Side-chain replacements in a minibinder against ribosomal protein uS7c

Target, small ribosomal subunit protein uS7c from Nephroselmis olivacea: MSRRNTAVKRSISSDPVYNSQLIHMMISHILKEGKKALAYRLMYDAMKRIEKTTQQDPILVVERAVRNATPTIEVKARRMGGSIYQVPLEVKPERGTALALRWILLAARNRTGRDMVAKLSNELMDASNRIGNAVRKRDEMHRMAEANKAFAHIRV

Starting minibinder, 67 residues: SEERARKVKALRREFFKEFDAFMEVMEKLFAEAEKNGPASIPKVNELFLEGYGELVEKFQRKKAKAQ

The two are predicted to dock like this:
Amino acid sequence: MSRRNTAVKRSISSDPVYNSQLIHMMISHILKEGKKALAYRLMYDAMKRIEKTTQQDPILVVERAVRNATPTIEVKARRMGGSIYQVPLEVKPERGTALALRWILLAARNRTGRDMVAKLSNELMDASNRIGNAVRKRDEMHRMAEANKAFAHIRV
Amino acid sequence: SEERARKVKALRREFFKEFDAFMEVMEKLFAEAEKNGPASIPKVNELFLEGYGELVEKFQRKKAKAQ
């Protein structure tokens, strides 16, 4: 009982190859109780493709992509008086990043083609330029929040 | 500096060459584990993390010496 797992957590918060917490978080989102090797392979192959295609440091491209797909407000369904309302809620930065990563991965999976490396790298490059389905999802969430701002003070 | 960044990029390419070879082995282990059922996946994940950790440790030692 003297050995603690928690002491290692802070040392693994950054991906050691790119020295980036964001890459570590992306790999964690890809994993979802699957084969860990495939998640690392996919992410690193996508990073290599981004570098080759853009001639830029791929971590900068990924950082822009995530920033552009990160919401600051979201809507959640709430039940009040027998009806369901979409209530705007402020998004804290940690959750905003998690949402952006989820949307990027979903958008990548939904692209045409079978090569997930190409799909993920293309979605990241597009998001870094403020286009693509992950950014459109973020913009949709913001539009829904604005459309329902009258419910922002309602609590469950 | 610019020279240090170039050296790190070269070390990263070397890491990926070794990583790709390691992944060829791991893909065979995962394929075999799938034949044995999903209960075999956690053990193969442990083998992956151990080998990955060794590659990363080697990369980090080389990066530290390139400063």

The site is a helical stretch of the target, including K36, A37, L38, Y40, R41, Y44, K48 and E51, together with the loop segments D15 to Y18 and G34 to K35. The binder lays two helices against it. All structures and binding effects here come from computational prediction, not from measurement. Each candidate is built on and compared with the template, meaning the best design so far, and replacements are always in the binder.

1. A10E+E24D+N45W. A10 and E24 have no lasting contact with the target, while N45 hydrogen-bonds to the backbone of target G34 and K36 and rests against K36. The combination is predicted to be harmful. W45 lies against target K36 and A37 without those hydrogen bonds, and D24 forms a salt bridge with target R41. The binder shifts: its R12 moves toward target E51, D57 and P58, both R12 and F16 leave target V17, and F19 leaves target R41. Losing the backbone bonds may contribute, though three changes share the result.

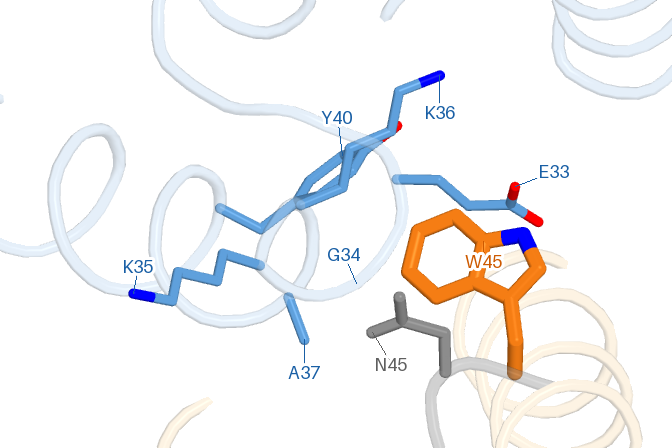
N45W beside target E33 to A37 and Y40, with the old side chain in gray, the new one in orange and target residues in blue. Dashes in these pictures mark polar contacts in a single prediction; the description keeps to bonds found in a majority of the models.

2. N45W. The asparagine that bonds to the backbone of target G34 and K36 is now replaced alone. This is predicted to be very harmful, and the binder has no reliable placement. Tryptophan probably cannot reproduce the hydrogen bonding of a small amide. Why it does less damage alongside A10E+E24D is unclear.

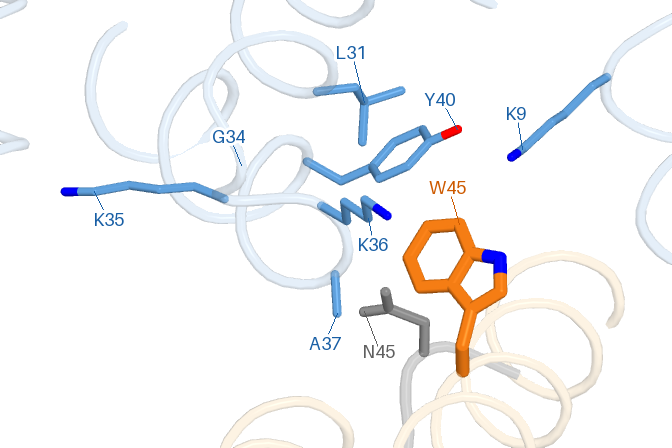
N45W with target K9, L31, G34 to A37 and Y40.

3. R12K+F19Q+I41W. In the template, R12 lies against target V17 and Y18, F19 against target Y40, R41 and Y44, and I41 against target K35. The set is predicted to be strongly harmful. No dependable complex emerges. A polar glutamine plausibly suits the target's tyrosine surface less well than a phenyl ring does, but its effect cannot be separated from the other two.

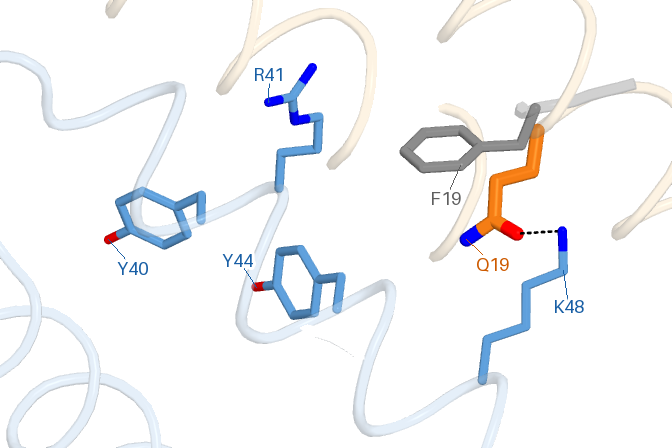
F19Q with target Y40, R41, Y44 and K48.

4. E27N+F48M+V56P. E27 forms a salt bridge with target R41, F48 covers target K36, A37 and Y40, and V56 meets target P16. Together the replacements are predicted to be very harmful, leaving the binding geometry uncertain. A charge pair and an aromatic ring are removed, and proline may distort the second helix; any of these could matter.

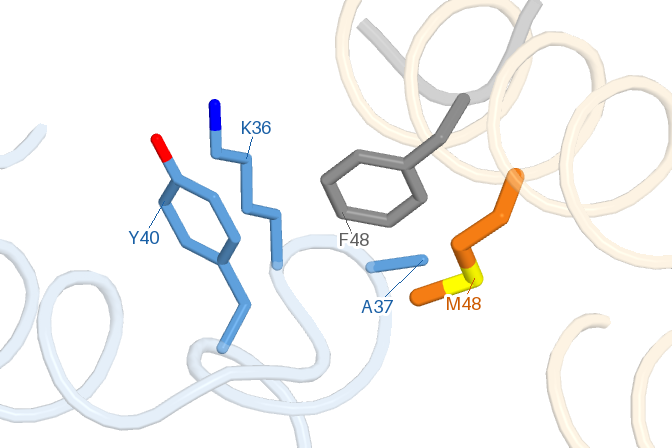
F48M with target K36, A37 and Y40.

5. R12Y+F30D+Q60F. R12 contacts target V17 and Y18, F30 sits on target K35 and A37, and Q60 only grazes target P16. This candidate is predicted to be harmful. F60 settles against target P16, but Y12 keeps only V17, and D30 hardly reaches target K35, A37 and L38. Binder K9 also loses its salt bridge to target E51, and F16 its contact with target V17. The added packing seems too little to offset these losses.

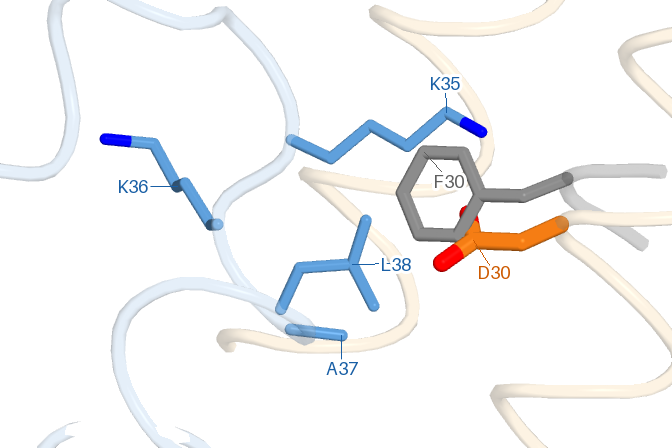
F30D with target K35, K36, A37 and L38.

6. Y52L. The tyrosine lies against target Y40 and Y44 and hydrogen-bonds to Y44. Leucine here is predicted to be severely harmful. The complex is too uncertain to show new contacts. Leucine stays hydrophobic but has neither ring nor hydroxyl, which suggests that the position depends on one or both.

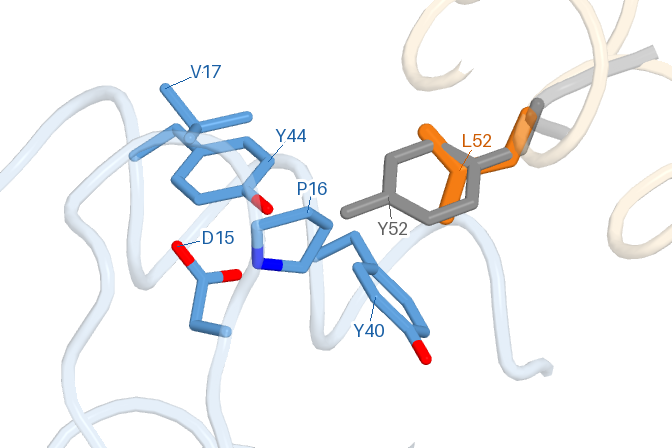
Y52L laid onto the template's pose, with target D15, P16, V17, Y40 and Y44.

7. N45F. Phenylalanine takes the place of the amide that bonds to the backbone of target G34 and K36. The change is predicted to be very harmful, with no trustworthy docking. A phenyl ring cannot supply those hydrogen bonds and, like tryptophan, may be too bulky for the spot.

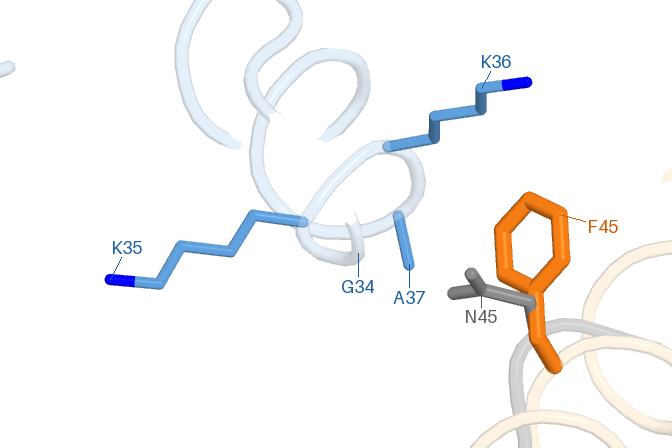
N45F with target G34, K35, K36 and A37.

8. F30G+F48Y+F59R. F30 contacts target K35 and A37, F48 contacts target K36, A37 and Y40, and F59 just brushes target P16 and V17. Replacing all three is predicted to be highly harmful. The binder's position is unresolved. Glycine removes a packing surface and tends to weaken helices, and the other replacements add polarity, so the cause may be shared.

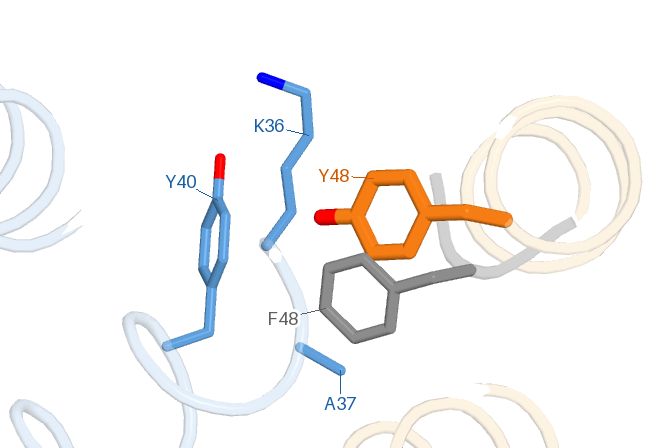
F48Y laid onto the template's pose, with target K36, A37 and Y40.

9. E27D+N45D+F48L. The original residues supply, respectively, a salt bridge to target R41, backbone hydrogen bonds to target G34 and K36, and packing against target K36, A37 and Y40. These modest-looking changes are predicted to be very harmful. No credible pose remains. Possible reasons are shorter reach at 27, loss of the side-chain hydrogen-bond donor at 45 and a smaller surface at 48.

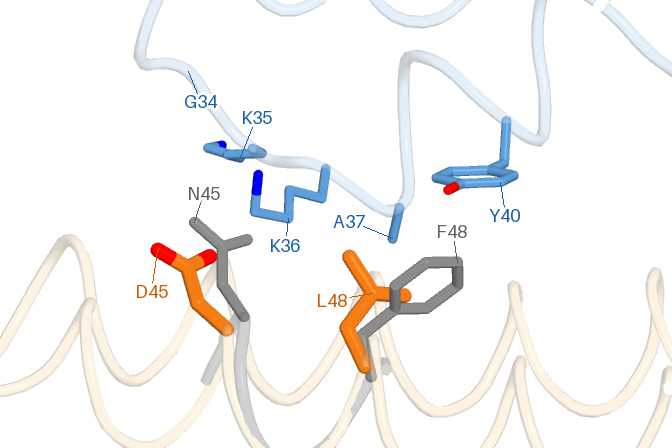
F48L and N45D laid onto the template's pose, with target G34 to A37 and Y40.

10. V25I+I41E+N45W. V25 makes no consistent contact, I41 leans on target K35, and N45 holds the backbone of target G34 and K36. The result is predicted to be harmful. W45 again meets target K36 and A37 without the hydrogen bonds, and E41 finds no steady partner despite the nearby lysines. Binder F30 and E34 lose their packing against target K35, and F48 against target K36, suggesting a looser fit at this end of the site.

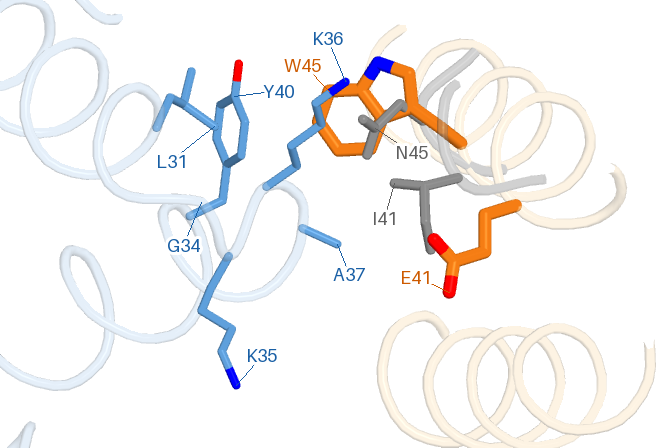
N45W and I41E with target L31, G34 to A37 and Y40.

11. R12K. The arginine rests against target V17 and Y18. Although it preserves the charge, lysine is predicted to be very harmful, and the binder cannot be placed with confidence. Positive charge alone appears insufficient; the broad, flat guanidinium group may fit this loop better than a narrow amine. This replacement could by itself account for the result of candidate 3.

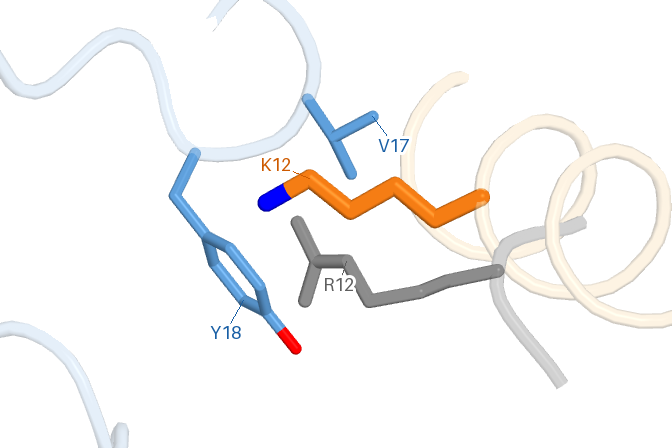
R12K with target V17 and Y18.

12. E27I+L49V+Y52R. E27 pairs with target R41, L49 touches target K36, and Y52 engages target Y40 and Y44. The prediction is that the trio is strongly harmful. It yields no reliable contacts. Loss of Y52 is a reasonable suspect given candidate 6, though removing an acid and adding a base opposite a largely positive surface may also count.

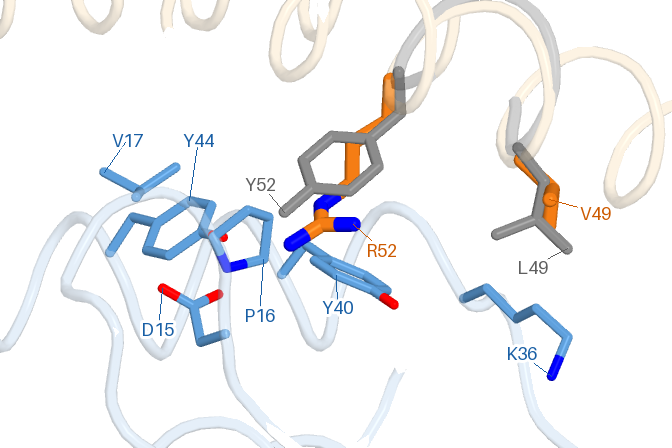
Y52R and L49V laid onto the template's pose, with target D15 to V17, K36, Y40 and Y44.

13. R12V. A short, branched side chain replaces the arginine lying on target V17 and Y18. It is predicted to be very harmful, and no well-defined complex forms. Valine probably lacks the reach. Both it and lysine also lack a flat group, which may be why the tyrosine in candidate 5 is compatible with a defined pose, although other replacements accompany it there.

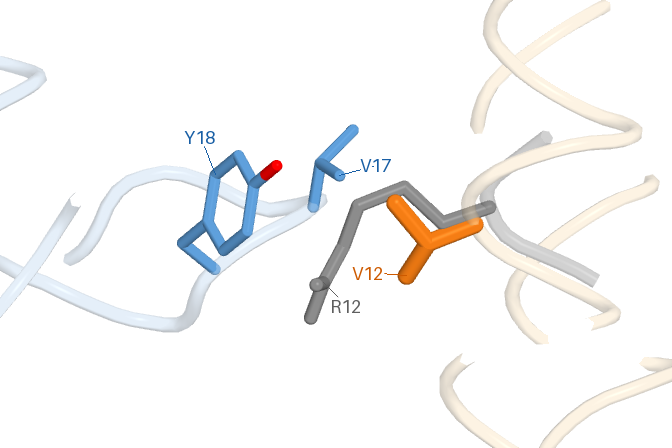
R12V with target V17 and Y18.

14. F48Y. This adds a hydroxyl to the ring covering target K36, A37 and Y40. The addition is predicted to be harmful, and the starting design remains the template. With the pose uncertain, contacts offer no explanation. The hydroxyl may crowd a close fit or be buried without a partner.

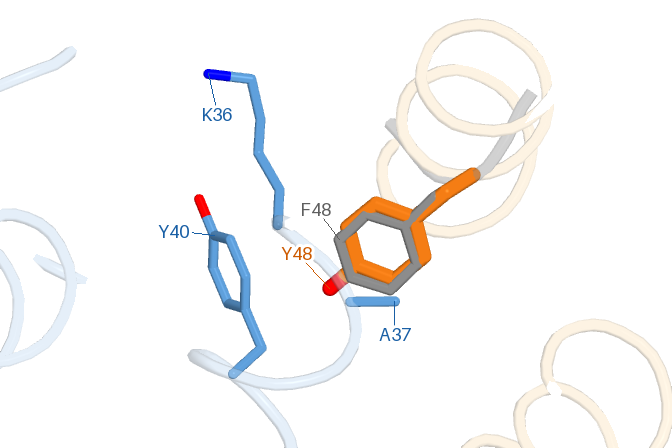
F48Y with target K36, A37 and Y40.

15. L49F. The leucine, on the second helix, touches only target K36. Phenylalanine is predicted to be helpful, and this candidate becomes the template. F49 keeps target K36 and also reaches Y40, while binder I41 loses contact with target K35 and F48 with target K36. A ring spanning the lysine's aliphatic stem and the neighboring tyrosine apparently outweighs those losses.

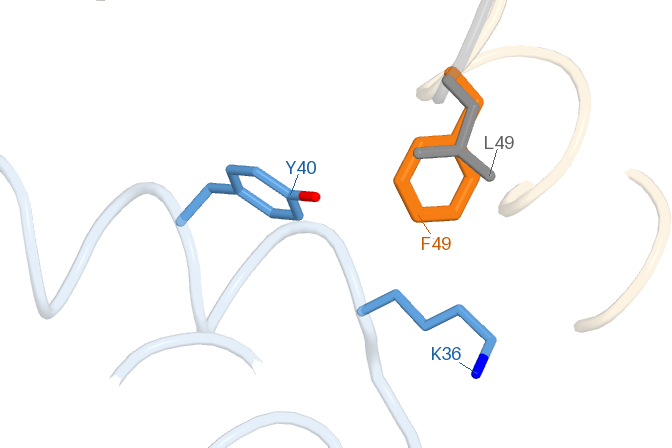
L49F with target K36 and Y40.

16. F30Y. In the current template, this first-helix ring rests only against target A37. The replacement is predicted to be very helpful and is carried forward with L49F. Y30 contacts target K35, A37 and L38 and hydrogen-bonds to the backbone of K36 and A37. Binder I41 regains target K35, and Q60 gains a hydrogen bond to the backbone of target P16. The likely advantage is that the hydroxyl finds exposed backbone groups at the start of a target helix while the ring continues to pack. The same chemical change is unfavorable at binder position 48, so its value depends on the surroundings.

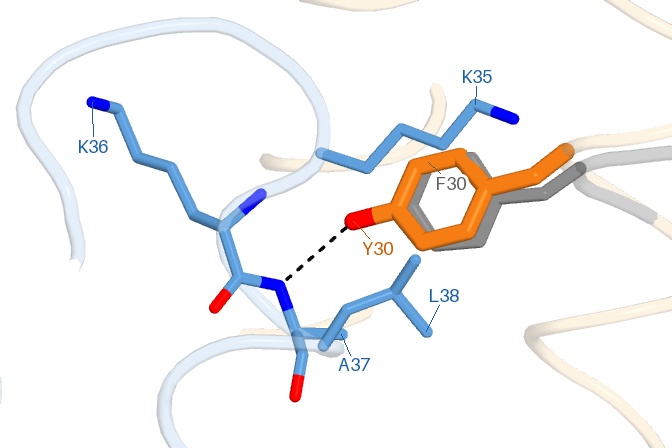
F30Y with target K35, K36, A37 and L38.

17. R4Y+M26I+K65A. None of the three original residues has a persistent target contact. The set is predicted to be helpful, and all three join the template. Y4 and A65 remain without partners, I26 lightly brushes target A37, and binder E27 gains packing against target R41. A subtle adjustment of the first helix is possible, but the contacts do not clearly explain the gain or assign it to one replacement.

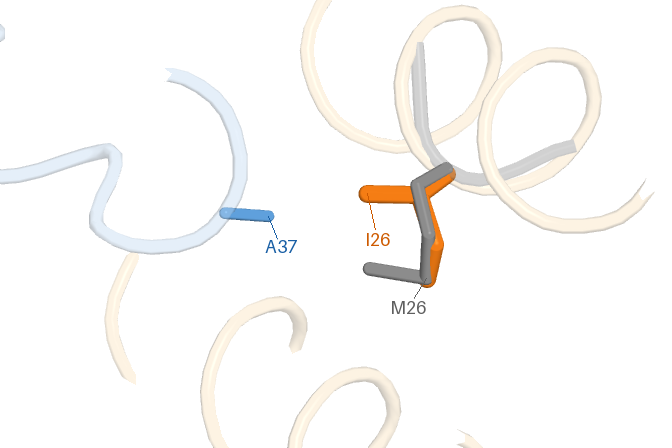
M26I with target A37.

18. F15V+F48I+F59L. In this template F15 and F59 both lie against target V17, and F48 against target A37 and Y40. Exchanging the rings for smaller aliphatic groups is predicted to be very harmful, so the template is kept. No reliable arrangement is found. Hydrophobicity without enough size or flatness may be inadequate at one or more of these positions.

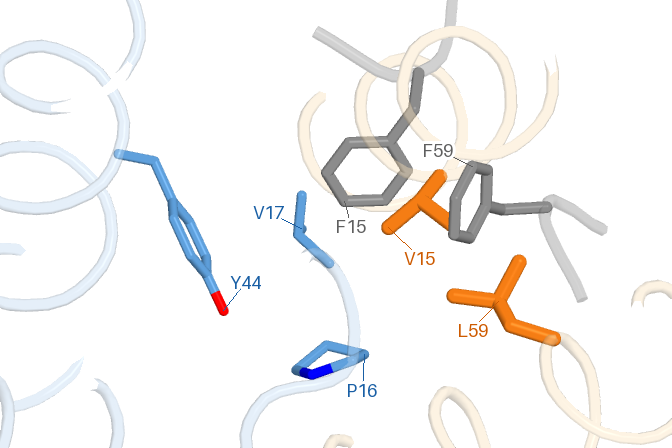
F15V and F59L with target P16, V17 and Y44.

The best design is candidate 17, which carries R4Y+M26I+F30Y+L49F+K65A. It is predicted to be far better than the starting design, and its interface is modelled with confidence.

Final sequence: SEEYARKVKALRREFFKEFDAFMEVIEKLYAEAEKNGPASIPKVNELFFEGYGELVEKFQRKKAAAQ

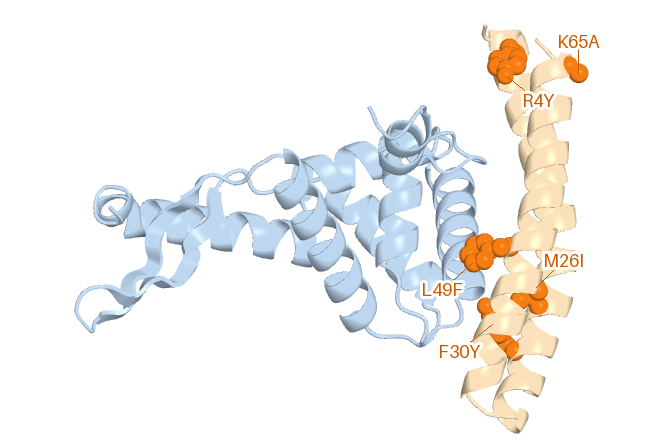
The whole final complex, with the target in pale blue, the binder in pale orange and side chains that differ from the start as orange spheres.

The predictions favor a binder that hydrogen-bonds to the target backbone at G34, K36 and A37, where a loop enters a helix. Tyrosine at binder position 30 and asparagine at 45 provide those bonds. Next to them, the favored surface is aromatic: phenylalanines at 19, 48 and 49 gather around target Y40, and tyrosine at 52 touches that ring while bonding to target Y44. Single replacements support the choices at 30, 45, 48, 49 and 52, as well as arginine at 12 against target V17 and Y18.

Other preferences rest on modelled contacts or combined replacements. Binder F15, F16 and F59 surround target V17, V56 and Q60 meet target P16, M23 lies on target A37 and R41, and I41 on target K35. Binder acids at 20, 24, 27 and 34 pair with the target's K48, R41 and K35, and binder K9 pairs with target E51.

The predictions disfavor large aromatics at binder position 45, lysine or valine at 12, leucine at 52 and tyrosine at 48. They also disfavor combinations that trade interface rings for smaller or polar side chains. Keeping only a residue's charge or hydrophobicity is no safeguard here; the clearest predicted gains keep a side chain's existing contact and extend it to a neighboring ring or backbone group on the target.